# Reviewing a minibinder for an IS3 family transposase

Target, a bacterial IS3 family transposase: MGVGRFIPWLGVTASKFYDWRQRYGCVNEHNGWVPRDFWLEPWEKEAIIEFHLKNPLEGYRRLTFMMLDADVVAVSPASVWRVLKKAGLLSRWKSKLSRKGTGFEQPLQPHQHWHIDVSYINLCGTFYYLCSVLDGFSRFLVHWDLRESMREADVEVILQRAKEKYPEAKPRIISDNGPQFIARDFKEFIRISGMTHVRTSPYYPQSNGKIERWHKSLKSECIRPGTPLSLEDARRLVEGYVAHYNNVRLNSATGYITPKDVLAGRQQEIHTERDRKLEAARQQRQSRRQQAA

Starting binder, 81 residues: MEYKEVYFVLTFKDPDGEIQEFFLVEELDDGVDPEDISADLIVAMALELIEERFGIRGLKFIDVMEMTLEELEEFEEYYNQ

The predicted pose of the binder on its target:
Amino acid sequence: MGVGRFIPWLGVTASKFYDWRQRYGCVNEHNGWVPRDFWLEPWEKEAIIEFHLKNPLEGYRRLTFMMLDADVVAVSPASVWRVLKKAGLLSRWKSKLSRKGTGFEQPLQPHQHWHIDVSYINLCGTFYYLCSVLDGFSRFLVHWDLRESMREADVEVILQRAKEKYPEAKPRIISDNGPQFIARDFKEFIRISGMTHVRTSPYYPQSNGKIERWHKSLKSECIRPGTPLSLEDARRLVEGYVAHYNNVRLNSATGYITPKDVLAGRQQEIHTERDRKLEAARQQRQSRRQQAA
Amino acid sequence: MEYKEVYFVLTFKDPDGEIQEFFLVEELDDGVDPEDISADLIVAMALELIEERFGIRGLKFIDVMEMTLEELEEFEEYYNQ
Repeated sequence: MGVGRFIPWLGVTASKFYDWRQRYGCVNEHNGWVPRDFWLEPWEKEAIIEFHLKNPLEGYRRLTFMMLDADVVAVSPASVWRVLKKAGLLSRWKSKLSRKGTGFEQPLQPHQHWHIDVSYINLCGTFYYLCSVLDGFSRFLVHWDLRESMREADVEVILQRAKEKYPEAKPRIISDNGPQFIARDFKEFIRISGMTHVRTSPYYPQSNGKIERWHKSLKSECIRPGTPLSLEDARRLVEGYVAHYNNVRLNSATGYITPKDVLAGRQQEIHTERDRKLEAARQQRQSRRQQAA
Repeated sequence: MEYKEVYFVLTFKDPDGEIQEFFLVEELDDGVDPEDISADLIVAMALELIEERFGIRGLKFIDVMEMTLEELEEFEEYYNQ
């Protein structure tokens, strides 16, 4: 894993560096100032470590924005990674964070695309069926249900409940080729309801990946740790997790903004406030460095 | 010691508000101390290289930090997993 591994992004030879140094006006041996994140104060490093210990399952990028939004510390993701690495707190089991986007045409506003899918949950040897309806723009989980069976008629009820929450929505429904979604009655229901339907194909396999990621998060963060013993127990855990997922959990696919906040159109407001906090902290550290000079 | 290559991670925010990270590898001669390198110079070089190579403009600077090669390789592996 070298750098050519020598990271193909940017590379500067000594002669090119010297040419740039001359162009930007520094010809002495010292410019007197370099901002470095190893210049974090001890309290900042301790705050990062303590926050991680209280949130041990969160990756360094999500921790960064959680801390930034909660006014714990204002640092870059690379700074958080290094602090946790030096403290021995990074796990190599960490799954890769997927990049956003699949190449499939993406929605530009809420309720343009709703993803629907059925997943299995095993509770003490009995399979139960989870059906979820996910907004493709915000990643907001619009509606869900967990049932002992999941026939096409059950999926229609679940989708109707989602529609009742947003009665003006006319989304394109995106699904796989499961038996519920190829059924004639489902297609007729979609048509009568004023919606459209798109199923995945071998040529566009990633069109339903958003809801598959939702189901993976639910299983890894809720079902597996919660070990529900019954359908009623599982419904309670899922209900609590959905509230957490929509309203609290920062979503990497939306720039670490909660689905609720994206649905509400608050992205720019949140980014602006984060920028202000980061710049203020950077200026404070720079000022401390200049005082020491 | 070795005055070969120095590695930086630069963190920017793009116009869509997403965090973008770039790695920069610089060769240093004997007379240059990494602590004396101006952050403004590094950022200016990086922005020009990014535009030249990727056509990306409008990045807002957030942070720059030096890494050892070992740290950078580990960070890249972590990032790509």

The site on the target combines a hydrophobic stretch (Ile7, Trp9, Leu10), an aromatic patch (Phe17, Trp20, Tyr24) and a helix where Trp81 sits beside the basic Arg82 and Lys85. The binder meets it with three strands, two helices and the loop leading into its first helix.

All structures here are computed, and every effect on binding comes from a calculated interface score rather than a measurement. Each step makes one or more swaps in the parent sequence, meaning the best design so far.

## Step 1: I37A, E48K, L49V

With I37A, E48K and L49V, computed binding is about level, and the parent sequence stays. The binder's loop residue 37 lets go of target Phe17. In its first helix, Lys48 gives up glutamate's salt bridge to target Arg23 and contact with Trp20, while Val49 keeps target Leu10 and adds Val12. The pose shifts, and new contacts with target Trp33 may offset the losses.

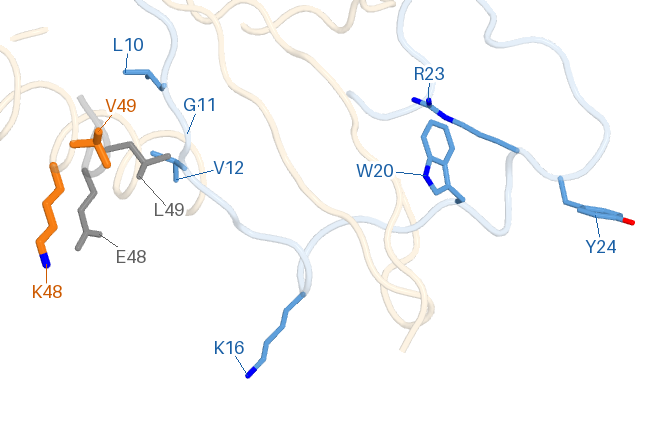
L49V and E48K near target Leu10, Val12, Trp20 and Arg23, with old side chains gray, new ones orange and target residues blue. Throughout, dashed lines are the polar contacts of just the one model drawn; the description keeps to bonds found in a majority of the models.

## Step 2: M65D, Y78V

The variant carrying M65D and Y78V ranks lower and is dropped. In the parent sequence, third-strand Met65 rests against target Asp37, Ala78 and Arg82, and second-helix Tyr78 against target Tyr60, Trp81 and Leu90. The variant cannot be placed reliably, but both swaps plausibly remove useful hydrophobic bulk.

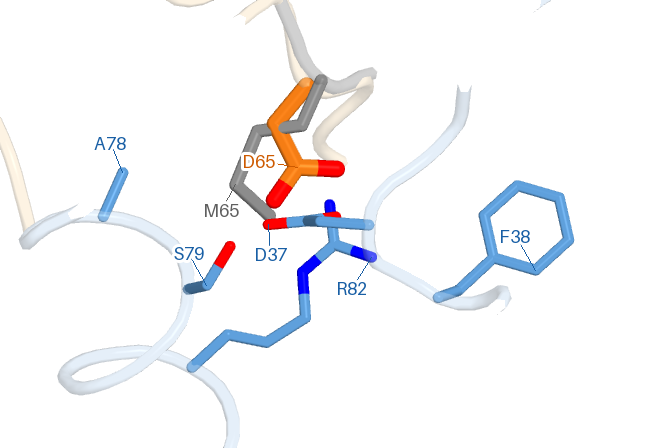
M65D laid onto the earlier pose, near target Asp37, Ala78 and Arg82.

## Step 3: E74R

E74R is predicted to bind more weakly and is not kept. The binder's Glu74, in the second helix, lies against target Trp81 and forms salt bridges with Lys85 and Arg92. Arginine would face like charges there, so repulsion is a likely cause, though the new pose is uncertain.

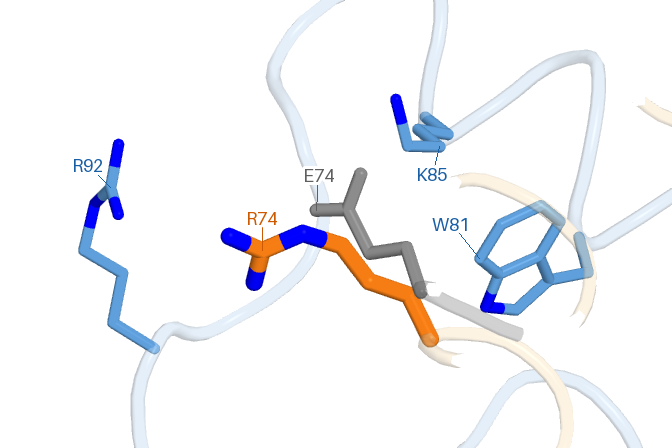
E74R beside target Trp81, Lys85 and Arg92.

## Step 4: M45I, M65K

Together, M45I and M65K are inferior by the score, so the parent sequence stands. Its first-helix Met45 contacts target Phe17 and Trp20, which branched isoleucine may fit less well. Lysine at binder position 65 would bring positive charge near target Arg82. No dependable pose supports either explanation.

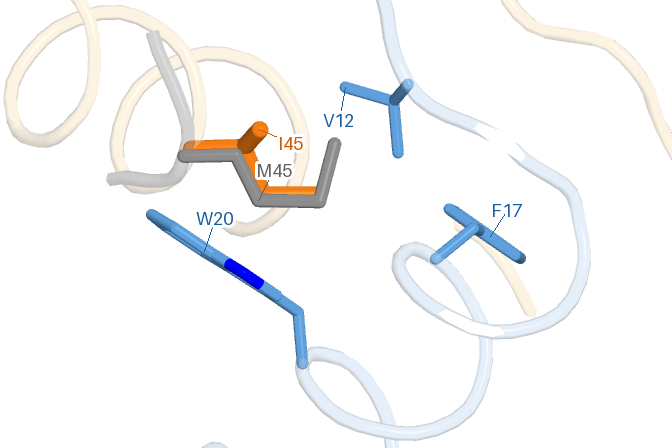
M45I laid onto the earlier pose, near target Val12, Phe17 and Trp20.

## Step 5: E26M, I37W

E26M with I37W leaves the ranking essentially unchanged, and neither is adopted. The binder's second-strand Glu26 and loop Ile37 both touch target Phe17 beforehand. Where the nonpolar replacements settle is unresolved, so contacts cannot explain the tie.

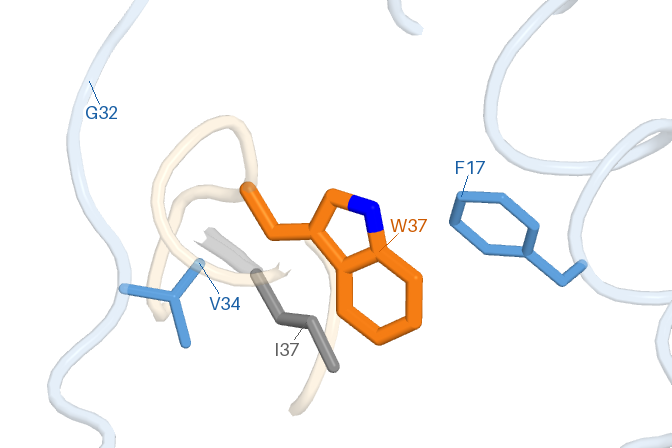
I37W with target Phe17, Gly32 and Val34.

## Step 6: E26K, E71D, E74D

Computed binding goes down with E26K, E71D and E74D, which are discarded. The binder's Glu71 pairs with target Arg82, as its Glu74 does with target Lys85 and Arg92. Aspartate keeps the charge but may lack the reach. The pose is unreliable, however, and the binder's new Lys26 could also be responsible.

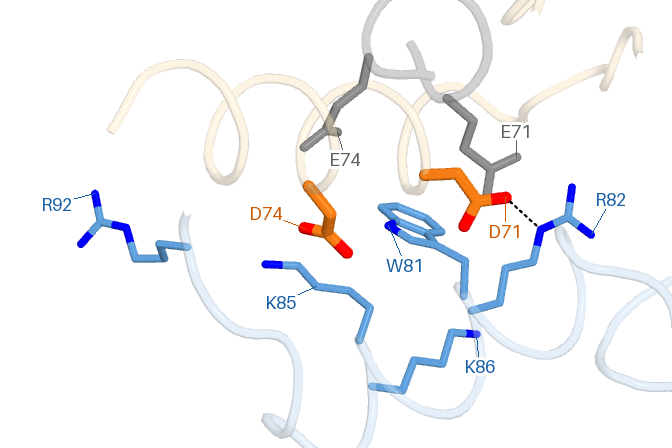
E71D and E74D near target Trp81, Arg82, Lys85 and Arg92.

## Step 7: G17N, M67F

The design with G17N and M67F is expected to be a far stronger binder and becomes the parent sequence. Its second-strand Asn17 rests on target His271, which glycine only grazes. Its third-strand Phe67 keeps methionine's contact with target Trp81 and adds Arg82. An aromatic ring can suit both an indole and a guanidinium group, although either swap could be behind the gain.

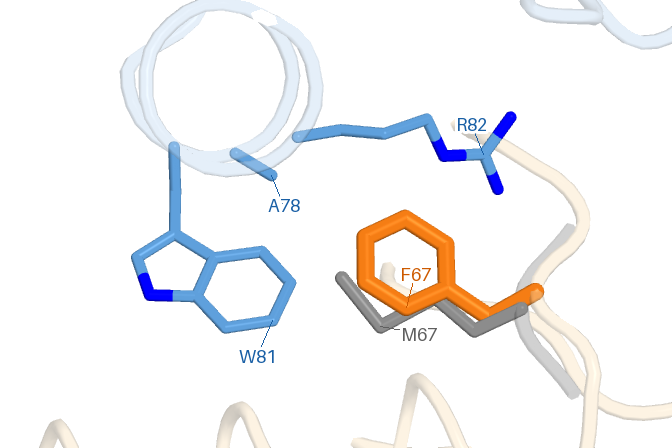
M67F with target Ala78, Trp81 and Arg82.

## Step 8: F61E, E76I

F61E plus E76I ranks lower and is set aside. On the binder's third strand, Glu61 scarcely reaches target Arg282, against which phenylalanine packs. In its second helix, Ile76 cannot make glutamate's hydrogen bond to target Trp9. Either loss may matter, as may a shift in pose that breaks hydrogen bonds to the target backbone at Trp9 and Val12.

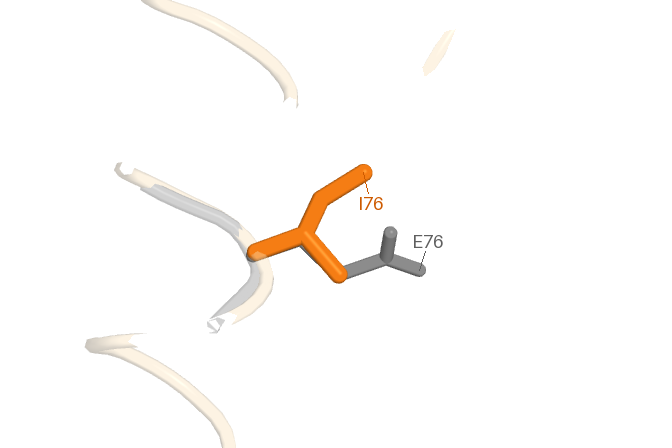
E76I with the old binder laid onto the new pose and no target residue close enough to draw.

## Step 9: F23V

F23V is predicted to bind more tightly and is carried forward. Like phenylalanine, the binder's second-strand Val23 touches target Ile7 and Trp9 and pairs backbone to backbone with Pro8 and Leu10. These unchanged contacts do not explain the gain. Valine's preference for strands may help, as may new contacts elsewhere with target Phe38.

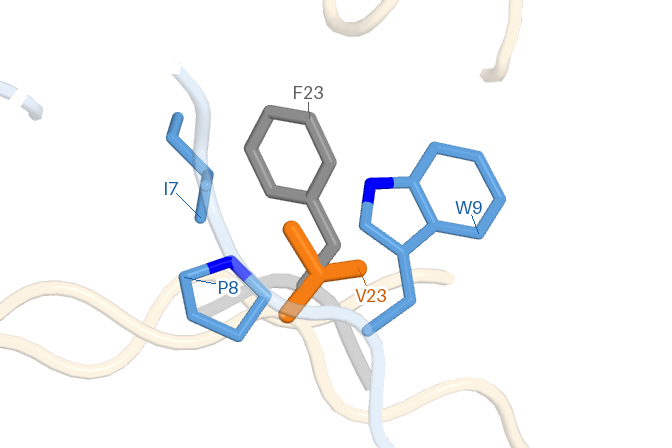
F23V beside target Ile7, Pro8 and Trp9.

## Step 10: Y7W, F8K, F75D

Combining Y7W, F8K and F75D sends computed binding sharply down, and the parent sequence is retained. On its first strand, Tyr7 touches target Trp9, while its Phe8 has no lasting target contact. Its second-helix Phe75 nestles among target Ile7, Tyr60, Ala78 and Trp81. Burying aspartate there is probably costly, but the variant has no trustworthy pose and the other swaps may contribute.

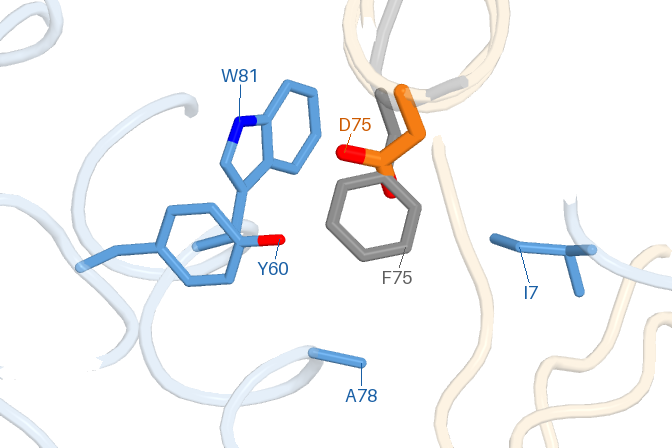
F75D laid onto the earlier pose, among target Ile7, Tyr60, Ala78 and Trp81.

## Step 11: E21D, A46V

The pair E21D and A46V is superior by the score and joins the parent sequence. The binder's second-strand Asp21 loses glutamate's salt bridge to target Arg61, and its first-helix Val46, like alanine, only brushes target Leu10. Binder Ile19 gains a contact with target Pro77, but the contacts offer no clear explanation.

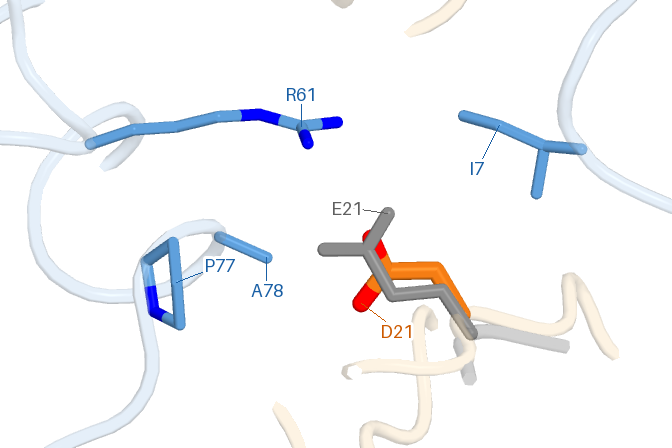
E21D near target Ile7, Arg61, Pro77 and Ala78.

## Step 12: E35I, L41I, R53Q

Computed binding goes up with E35I, L41I and R53Q, and all are kept. The binder's loop residue 35 leaves target Arg36 to lie against Asn31 and Trp33, pairing its backbone with Gly32 and Val34. In the binder's first helix, Ile41 retains only target Tyr24, giving up Phe17, Trp20 and Arg21, and the hydrogen bond from position 53 moves from the backbone of target Trp9 to that of Gly11. The new loop pairing may outweigh the lost packing, though no swap is tested alone.

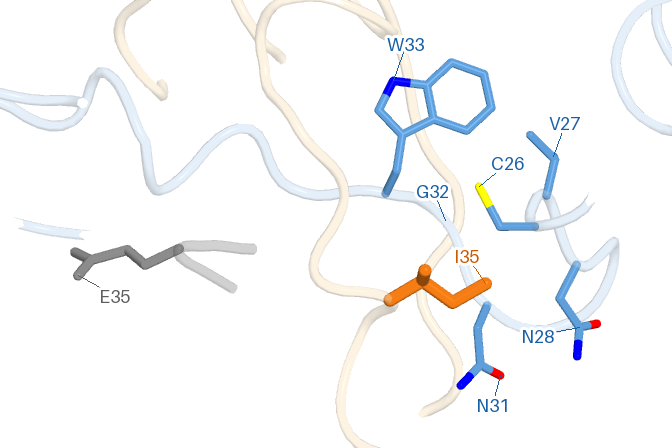
E35I near target Asn31, Gly32 and Trp33, with the old binder laid onto the new pose.

## Step 13: E76Q

E76Q ranks about even with the parent sequence, which stays. The binder's Glu76 now hydrogen-bonds to the target backbone at Phe6 and Ile7, and glutamine does so at Arg5 and Ile7. This suggests that the charge itself is dispensable here.

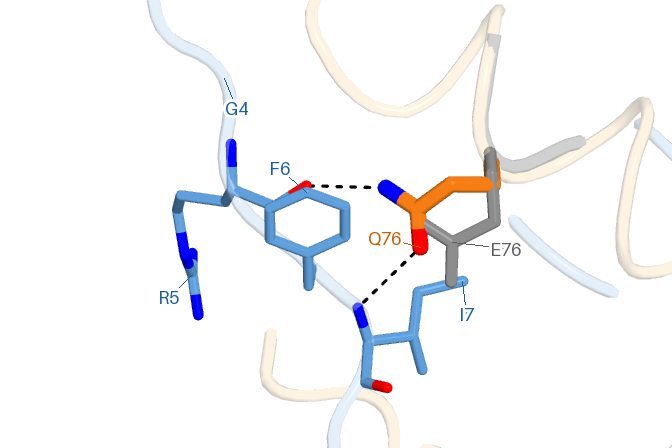
E76Q alongside target Arg5, Phe6 and Ile7.

## Step 14: I35A, L72V

With I35A and L72V, the design is expected to be a weaker binder and is dropped. Its Ala35 sits against target Arg36, as glutamate does earlier, and loses the backbone pairing with Gly32 and Val34. Its second-helix Val72 keeps leucine's contact with target Trp9. The loop swap is therefore the likelier cause, though unproven.

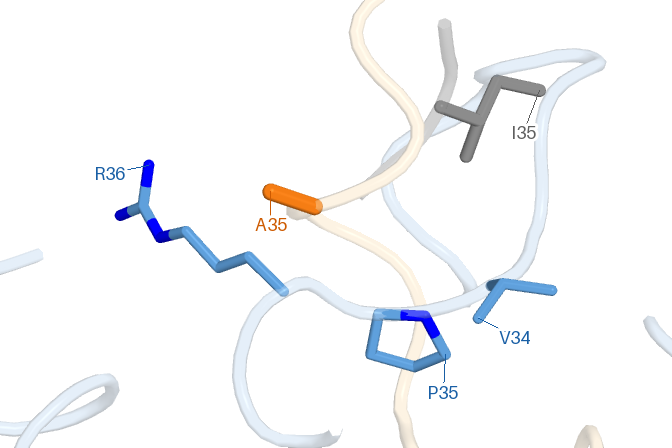
I35A near target Val34, Pro35 and Arg36, with the old binder laid onto the new pose.

## Step 15: E71M, Y79F

E71M with Y79F is predicted to bind much more weakly, so neither is kept. In the binder's second helix, Met71 stays on target Trp81 but forfeits the Arg82 salt bridge. Binder Phe79 holds target Ile7 and a backbone hydrogen bond to Arg61 but loses Phe6. The lost charge pair, the missing hydroxyl and an accompanying shift in pose may all contribute.

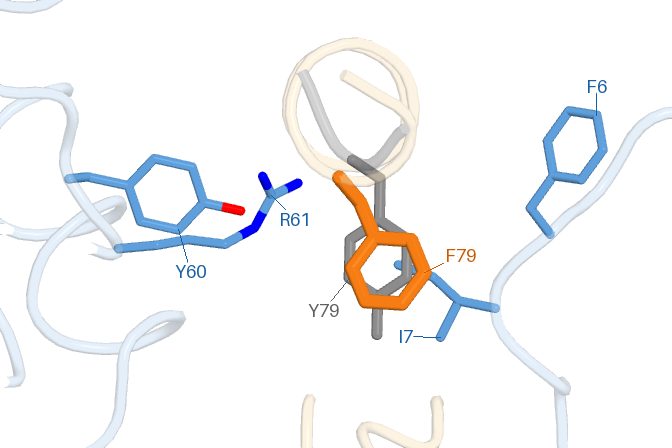
Y79F with target Phe6, Ile7, Tyr60 and Arg61.

## Step 16: V23A, S38E, I62L

The combination of V23A, S38E and I62L ranks far lower and is discarded. Binder Ala23 keeps its backbone pairing but loses target Ile7, while third-strand Leu62 keeps target Leu278 but loses Ser76. The binder's loop residue 38 is peripheral either way. The pose shifts, perhaps because β-branched side chains at 23 and 62 help seat the strands.

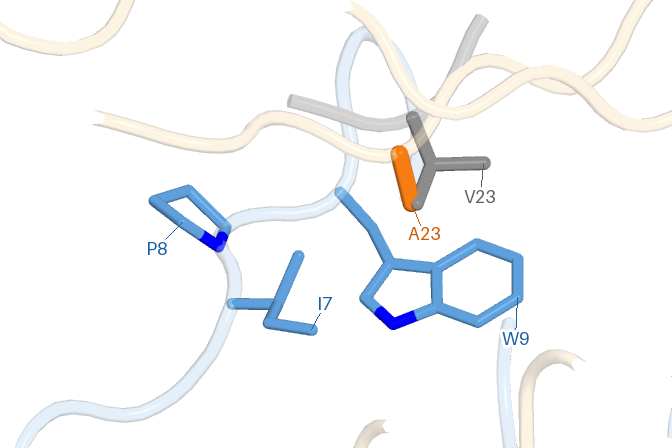
V23A near target Ile7, Pro8 and Trp9, with the old binder laid onto the new pose.

## The resulting design and what the target wants

The best design comes from step 12 and is predicted to bind far more tightly than the start. It carries G17N, E21D, F23V, E35I, L41I, A46V, R53Q and M67F, and its interface is modelled with confidence.

Final sequence: MEYKEVYFVLTFKDPDNEIQDFVLVEELDDGVDPIDISADIIVAMVLELIEEQFGIRGLKFIDVMEFTLEELEEFEEYYNQ

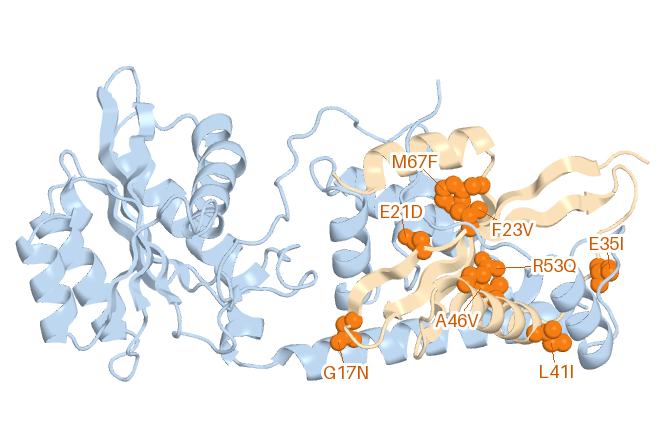
The whole final complex, with the target pale blue, the binder pale orange and side chains that differ from the start as orange spheres.

The predictions favor backbone pairing with the target's loops, supported by branched hydrophobic side chains. Binder Val23 does this along target Ile7 to Leu10, and binder Ile35 along target Asn31 to Val34. Around target Trp81 and Arg82, they favor bulky groups (binder Met65, Phe67, Phe75, Tyr78), with binder Glu71 and Glu74 reaching the basic residues. Binder Asn17, Phe61 and Ile62 cover target His271, Arg282 and Leu278, respectively, and binder position 76 accepts glutamate or glutamine.

The clearest thing to avoid is positive charge at binder position 74. Steps with several swaps also argue, less directly, against charges at 61, 65 or 75, alanine at 23 or 35, shorter acids at 71 and 74, and a nonpolar residue at 71.